# Mutating a minibinder against an ArsR family regulator

The surface covered by the binder combined short helices, a pair of strands and the loop joining them. It was rich in arginine, with serine, threonine and asparagine offering hydrogen bonds and a few nonpolar side chains in between. It belonged to an ArsR family transcriptional regulator from Leucobacter, of which the sequence below may be a single domain.

Target sequence: MLTTSPRLDVMNRLGRAMADPTRSRILMTLLDGPAYPGALSRDLSLTRSNVSNHLTCLRDCGIVTAELEGRRTRYEIADPHLARALNALVDTTLSVDTDAPCIDPGCPVPGCCETGREQ

Starting binder, a 91-residue minibinder: SEDFDDFAEVLIMLRSPEDARKVFAEYVKDENPGVSEDEAIAFFNEFIARMNKYIKENGGKKLSIDEKREGHYKILKETIKRVEELNKKKQ

The predicted pose of the binder on its target:
């Protein structure tokens, strides 16, 4: 019997999943519909092993499901509510103060402090 | 033509040993007409035994998912190579 994760746990799982840029690219691709590991590997220029690793992580976290389709595995977002939420999220515009330096050496958010400085 | 990487991914995805055996045997026989059903099953059992041995010898459940995935691909590829060699001997 599958159990429903508490709301905080859901938020934290999604956060950890999205913190990896490669996993986020895979998730964004799945927002357009089901995908196969081979297509993800080609379209995102990732190795099959790397794609397989990230898909396994997403599946184990309950974010995607996998089904056998002929001789391939088809992946898709596990819950329509989640798919709608992720679509809304990617349509969001984040306002970043480019004049404020990021001086926190312990900042855990990858790339957060690099906005406006990578030119 | 059959993509080895797709085959390997299907085996990773399947959670039923019976389903995995069926998929393995179908792949082997389709790609290697000289290999019998019994031979394909024997290769599958060998693959499983080698996977279990690999995991046991490398720290059991302490292996990372990356290490397990790399071992899976390597051992499967070696098993399929031996299937192909048997098929060639029968042609």
């Amino acid at each position: 019997m599958l159990t429903t994760s508490p709301r905080l746990d859901v938020m934290n799982r999604l956060g950890r999943a999205m913190a990896d840029p490669t996993r986020s690219r895979i998730l964004m691709t799945l927002l357009d519909g089901p995908a196969y590991p081979g297509a993800l590997s080609r379209d995102l220029s990732l190795t099959r092993s790397n794609v397989s690793n990230h898909l396994t992580c997403l599946r184990d976290c309950g974010i995607v499901t996998a089904e056998l389709e002929g001789r391939r595995t088809r992946y898709e977002i596990a819950d329509p509510h989640l798919a709608r939420a992720l679509n809304a999220l990617v349509d969001t515009t984040l306002s970043v103060d480019t004049d404020a330096p990021c001086i926190d050496p312990g900042c855990p958010v990858p790339g957060c402090c690099e906005t406006g400085r990578e030119q | 033509s059959e993509d080895f990487d797709d085959f390997a991914e299907v085996l990773i995805m399947l959670r039923s040993p019976e389903d995995a055996r069926k998929v393995f045997a179908e792949y082997v026989k389709d790609e290697n007409p000289g290999v019998s059903e019994d031979e394909a099953i024997a290769f599958f059992n060998e693959f499983i035994a080698r996977m279990n041995k690999y995991i046991k010898e490398n720290g059991g459940k302490k292996l990372s998912i990356d290490e397990k995935r790399e071992g899976h691909y390597k051992i499967l590829k070696e098993t399929i190579k031996r299937v192909e060699e048997l098929n060639k001997k029968k042609q």

All structures and binding outcomes here were computational predictions, and none was measured. Each trial was compared with the parent sequence, meaning the best design up to that point. The starting binder had no reliably predicted position on the target.

## Trial 1: M13Q

M13Q weakened the modelled interaction. It replaced a nonpolar methionine in binder helix 1 with an amide able to form hydrogen bonds. Neither version docked reliably, so contacts could not explain the decline.

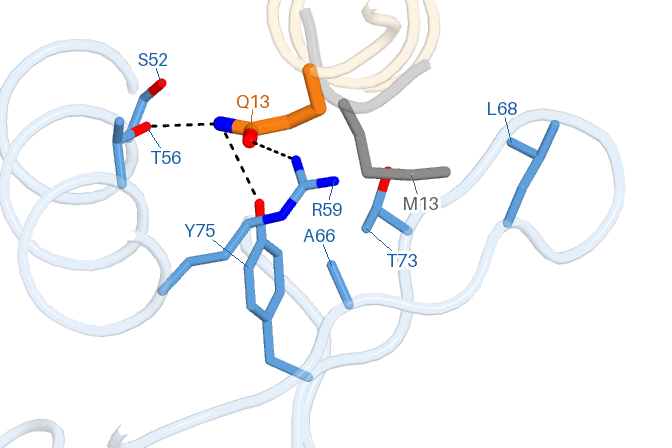
M13Q near target Ser52, Thr56, Arg59 and Tyr75, with the old side chain in gray, the new one in orange and target residues in blue. Throughout, dashed lines are the polar contacts of just the one model drawn; some don't hold up in repeat predictions, and the text doesn't count them.

## Trial 2: I12Y, E26R, D30L, I65F

The variant with I12Y, E26R, D30L and I65F was inferior by the score. Helices 1 and 4 each gained an aromatic ring, and helix 2 lost two acids. A less negative binder might suit an arginine-rich surface poorly, but there was no dependable pose to support that idea.

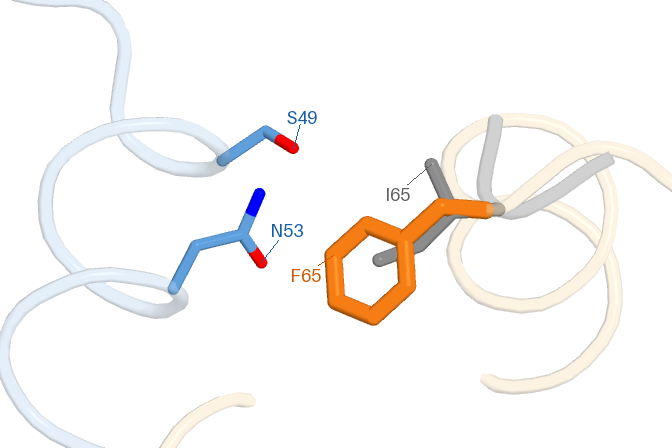
I65F beside target Ser49 and Asn53, with the old binder superimposed on the new pose.

## Trial 3: D3K

D3K left the score essentially level. Reversing this charge near the start of helix 1 left the binding mode unresolved, and the mutation was not kept.

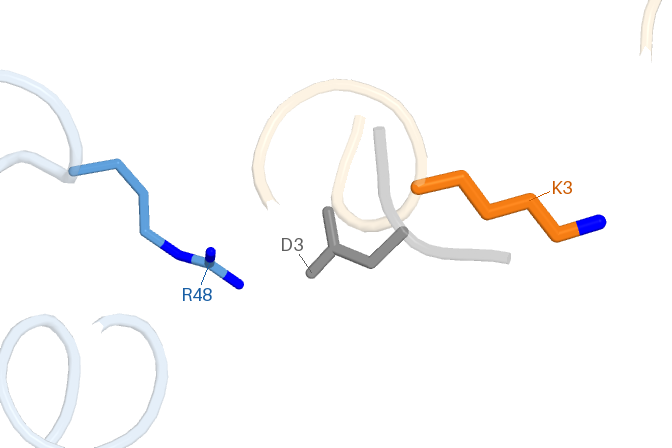
D3K shown with target Arg48.

## Trial 4: D5T

With D5T, the modelled interaction got weaker. An acid in helix 1 became a neutral, branched residue. Placement on the target remained uncertain, so no particular contact could be blamed.

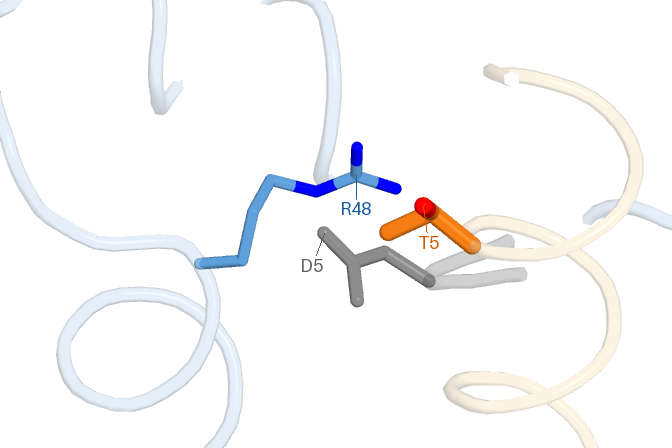
D5T shown with target Arg48.

## Trial 5: D5W, E9V, I12N, Y27Q

Combining D5W, E9V, I12N and Y27Q gave an inferior score. Two helix 1 acids became hydrophobic, while an isoleucine there and a tyrosine in helix 2 became amides. Again no trustworthy complex emerged, and the starting binder remained the parent sequence.

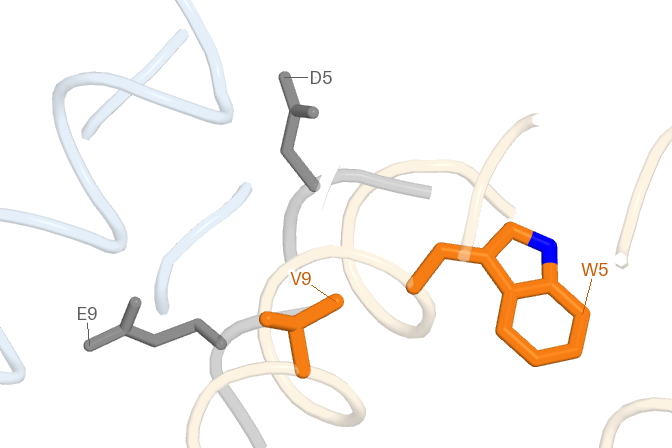
E9V and D5W, with the old binder superimposed on the new pose and no target residue near enough to draw.

## Trial 6: V10S, M13Q, D66E, R69Y

V10S, M13Q, D66E and R69Y together made the modelled interaction far stronger, and a defined pose appeared. In helix 1, Ser10 hydrogen-bonded to the backbone of target Arg71 and Thr73 and to the Thr73 side chain, which valine's side chain could not have done. Binder Gln13 bonded to target Ser52, Thr56 and Tyr75, and through its backbone to Arg59. In helix 4, Tyr69 lay against target Ser49 and Ser52, while Glu66 only grazed Ser49, Asn50 and Asn53.

M13Q alone had scored worse, so any benefit from it apparently depended on its companions. All four mutations entered the parent sequence.

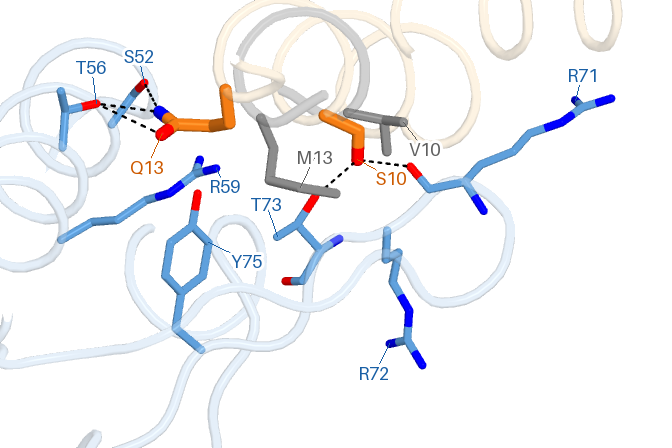
M13Q and V10S among target Ser52, Thr56, Arg59, Arg71, Thr73 and Tyr75.

## Trial 7: D5E, F7E, I12F, Y27S

The set D5E, F7E, I12F and Y27S was far inferior by the score, and the defined pose vanished. In the parent sequence, binder Asp5 had rested against target Arg48 and binder Tyr27 against Arg71, while Phe7 and Ile12 had only brushed target Arg71 and Ser52, respectively. Removing both aromatic rings near Arg71 may have mattered, though the four effects could not be separated.

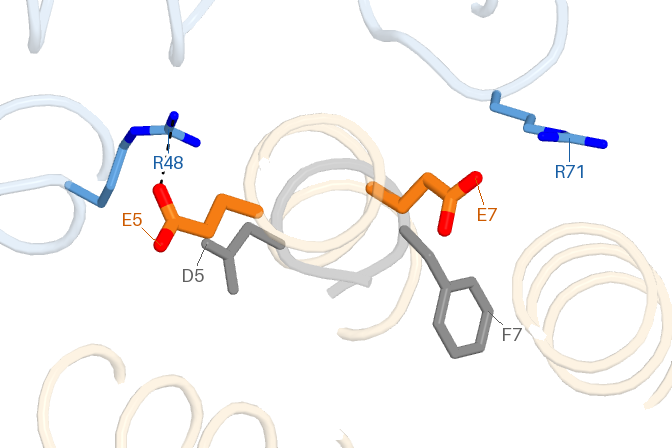
D5E and F7E with target Arg48 and Arg71.

## Trial 8: I65G

I65G greatly strengthened the modelled interaction. Binder Ile65, in helix 4, had pressed against target Asn53, which glycine scarcely reached. However, neighbouring Glu66 now settled against target Ser49 and Asn50, and binder Phe7 gained a backbone-to-backbone hydrogen bond with target Arg71.

Glycine usually costs helix stability, but here removing a branched side chain plausibly let the binder seat better. Gly65 joined the parent sequence.

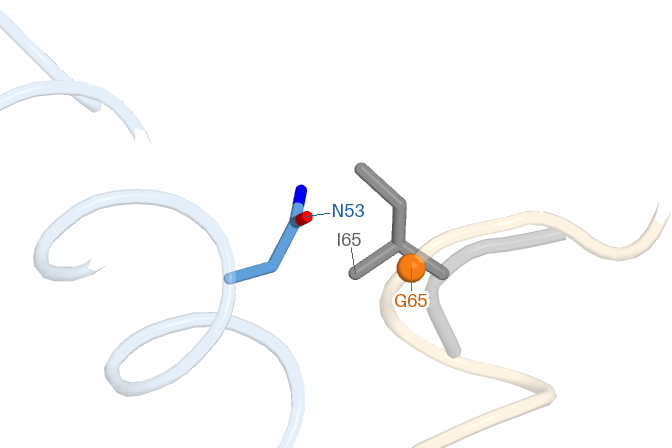
I65G beside target Asn53.

## Trial 9: D3M, E9Q, Q13H, E66Q

Under D3M, E9Q, Q13H and E66Q, the modelled interaction became much weaker. Binder Met3 could not retain the salt bridge from Asp3 to target Arg71. His13 bonded to target Ser52, abandoning the bonds that Gln13 had by then formed with Arg59. Gln9 preserved contact with target Pro37 and a hydrogen bond to Tyr75, while Gln66 stayed against Ser49 and Asn50 but lost its bond to the latter.

The salt bridge from binder Asp6 to target Arg48 also disappeared. Poorer engagement of the arginines was a plausible shared cause.

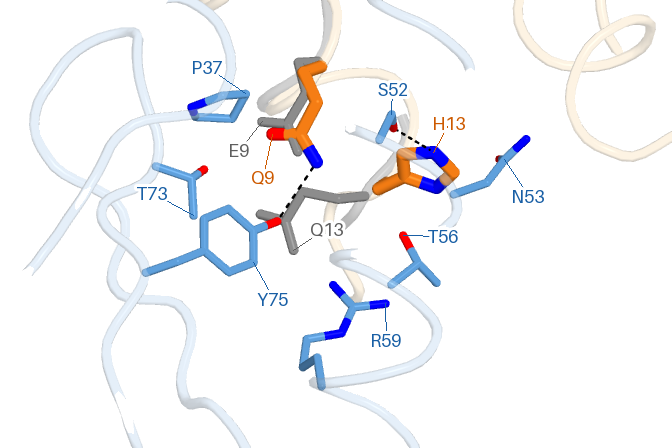
E9Q and Q13H with target Pro37, Ser52, Thr56, Arg59 and Tyr75.

## Trial 10: E9F, Q13E, D30N

E9F, Q13E and D30N produced a far inferior score. Binder Phe9 lay against target Pro37, Val51 and Ser52 but could not make the glutamate's hydrogen bond to Tyr75. Glu13, despite its negative charge, left target Arg59 for Ser52 and Thr56. In helix 2, Asn30 made no lasting contact where Asp30 had formed a salt bridge with target Arg71. Added nonpolar contact apparently did not make up for the lost polar pairings.

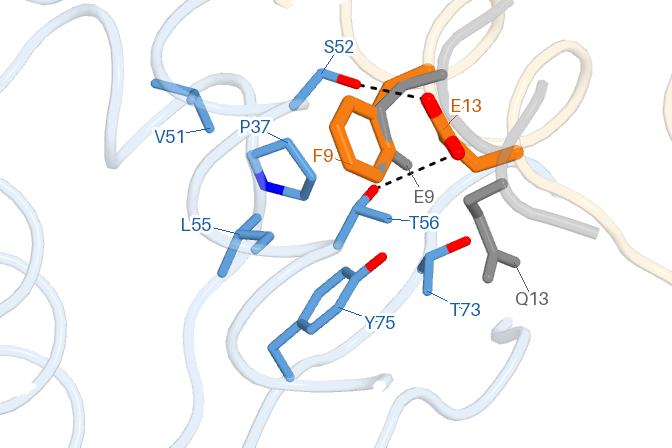
E9F and Q13E with target Pro37, Val51, Ser52, Thr56 and Tyr75.

## Trial 11: E9N, R15H, E31D

The modelled interaction held roughly steady with E9N, R15H and E31D. Binder Asn9 kept the contacts with target Pro37 and Tyr75 and added a bond to Ser52. In the loop after helix 1, Arg15 had paired with target Asp60 while sitting near the like-charged Arg59; His15 gave up that pairing and hydrogen-bonded to Arg59.

The shorter Asp31 lost the salt bridge from Glu31 to target Arg71, and the bridges from binder Asp3 and Asp6 also went. Gains and losses may have cancelled, and the parent sequence was retained.

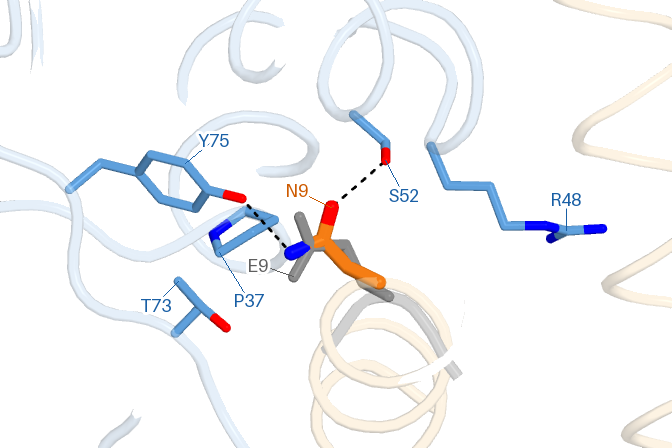
E9N with target Pro37, Arg48, Ser52, Thr73 and Tyr75.

## Trial 12: D6E, Y27E, D30W, G65H

D6E, Y27E, D30W and G65H sharply weakened the modelled interaction, leaving no reliable pose. Binder Asp6 had paired with target Arg48 and leaned on Arg72, while Tyr27 and Asp30 had engaged target Arg71 through packing and charge, respectively. Histidine also restored bulk at position 65, near target Asn53. Any of these disruptions could have contributed.

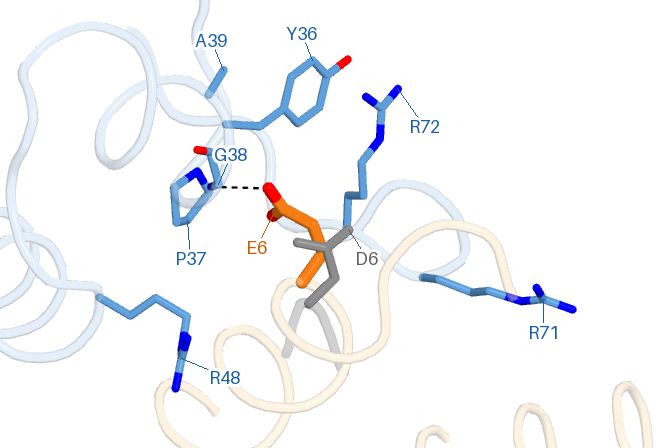
D6E with target Pro37, Gly38, Arg48, Arg71 and Arg72.

## Trial 13: F7E

F7E alone was far inferior by the score. Binder Glu7 formed a salt bridge with target Arg71, in place of the backbone hydrogen bond made by Phe7. Elsewhere, binder Asp3 lost its bridge to that same arginine, Asp6 its bridge to Arg48, and Gln13 its side-chain bond to Arg59.

Arg71 already had several acidic partners, so another may have competed with them and shifted helix 1. Losing a hydrophobic side chain might also have loosened the binder's own packing.

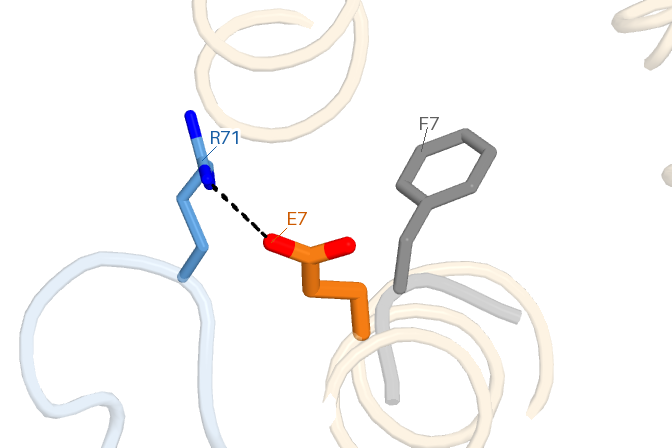
F7E beside target Arg71.

## Trial 14: E70D

E70D made no appreciable difference to the score. The shorter acid in helix 4 kept its hydrogen bond to target Ser49 but lost the packing there, while binder Glu66 gained contact with Asn53. Either length seemed adequate, and Glu70 stayed.

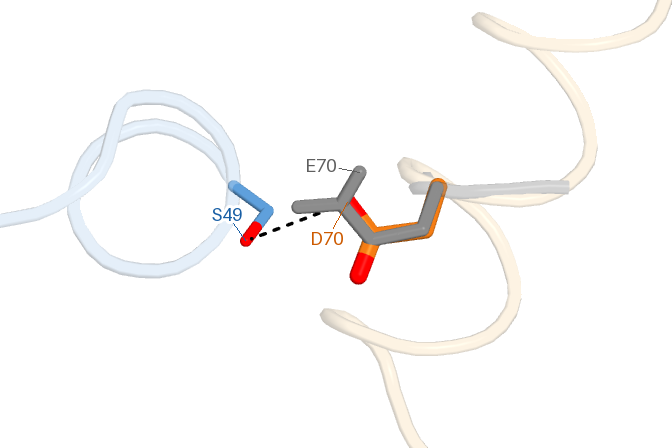
E70D beside target Ser49.

## Trial 15: S10D, Q13M, R21A, E37K

A much weaker modelled interaction followed S10D, Q13M, R21A and E37K. Binder Asp10 rested on target Arg72 and still bonded to the Thr73 backbone, but lost serine's bonds to the Arg71 backbone and the Thr73 side chain. Met13 nestled against target Pro37, Ser52, Leu55 and Tyr75, holding Arg59 only through its backbone.

Binder positions 21 and 37, in helices 2 and 3, had no lasting target contact before or after. The lost hydrogen bonds were therefore the likelier cause, although indirect effects remained possible.

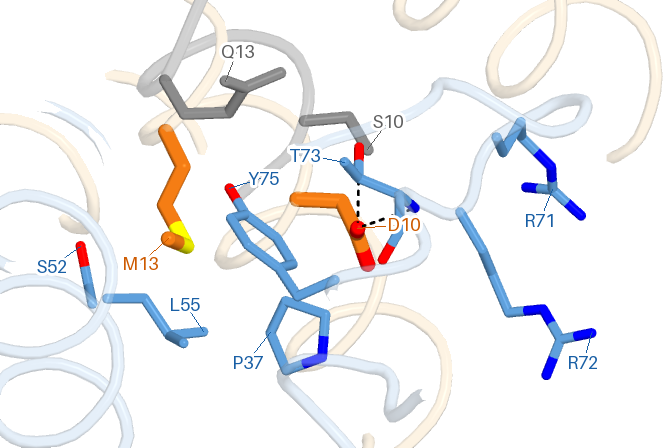
Q13M and S10D with target Pro37, Ser52, Leu55, Arg71, Arg72, Thr73 and Tyr75.

## Trial 16: E9D, V23F, D30E

With E9D, V23F and D30E, the design was superior by the score. Binder Asp9 stayed against target Pro37 and traded the Tyr75 hydrogen bond for a salt bridge with Arg48. In helix 2, Val23 had hardly reached target Leu68, whereas the larger Phe23 lay against both Leu68 and Arg71. Glu30 preserved the salt bridge to Arg71.

The backbone of binder Gly65 gained a bond to target Asn53, although the Phe7 backbone bond and the Glu66 packing were lost. The new charge pair and aromatic contact both offered plausible explanations, and all three mutations were carried forward.

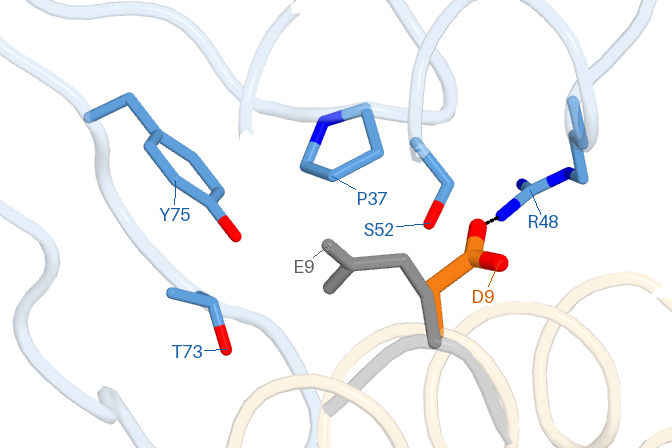
E9D with target Pro37, Arg48, Ser52, Thr73 and Tyr75.

## Trial 17: F7M

F7M left the modelled interaction about the same, and Phe7 was retained. Both side chains only skimmed target Arg71. Taken with F7E, this suggested that the position suited a nonpolar residue without needing a ring.

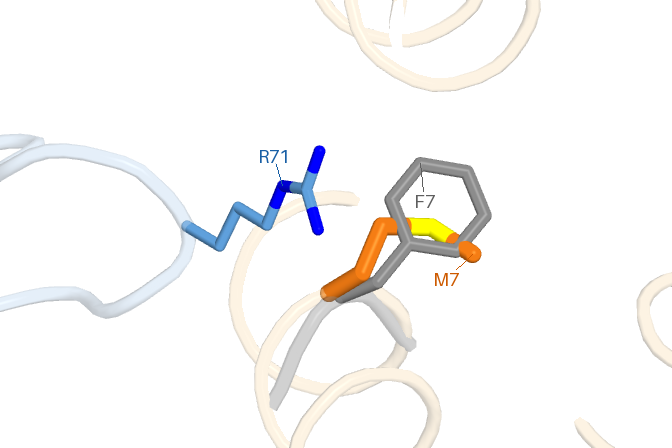
F7M beside target Arg71.

## The resulting design

The best design came from trial 16 and carried E9D, V10S, M13Q, V23F, D30E, I65G, D66E and R69Y. It was far superior to the start by the score, with a confidently predicted interface.

Final binder: SEDFDDFADSLIQLRSPEDARKFFAEYVKEENPGVSEDEAIAFFNEFIARMNKYIKENGGKKLSGEEKYEGHYKILKETIKRVEELNKKKQ

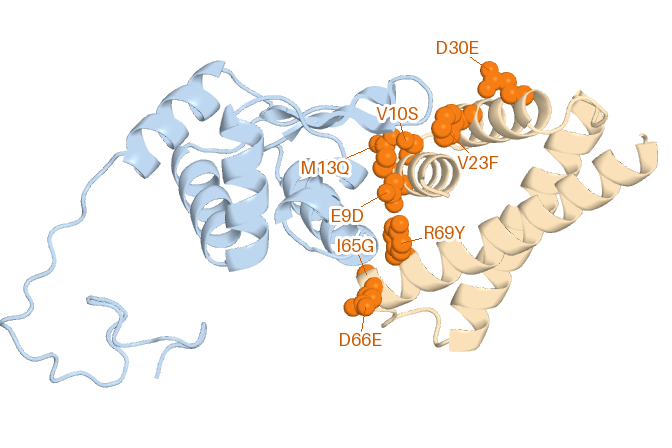
The final complex, with the target in pale blue, the binder in pale orange and side chains that differ from the start as orange spheres.

## What this target wanted from a binder

The predictions favored acids spread across the target's arginines. Binder Glu2 paired with Arg42; Asp5, Asp6 and Asp9 with Arg48; and Asp3, Glu30 and Glu31 with Arg71. Aromatic Phe23 and Tyr27 also lay against Arg71, with Phe23 reaching Leu68. Not every salt bridge appeared essential, since several were lost in trial 11 at little net cost.

They also favored a small hydroxyl at binder position 10, bonding to target Thr73 and the nearby backbone, and glutamine at 13, bonding to Arg59 and Thr73. In helix 4, the preferred arrangement was glycine at 65, facing target Asn53, and tyrosine at 69, across Arg48, Ser49 and Ser52. Of these, only the glycine's benefit was isolated.

The predictions most clearly disfavored an acid at position 7 and isoleucine's bulk at 65. Variants of the docked binder that replaced Ser10, Gln13 or Tyr27 also fared much worse, though always with other mutations present.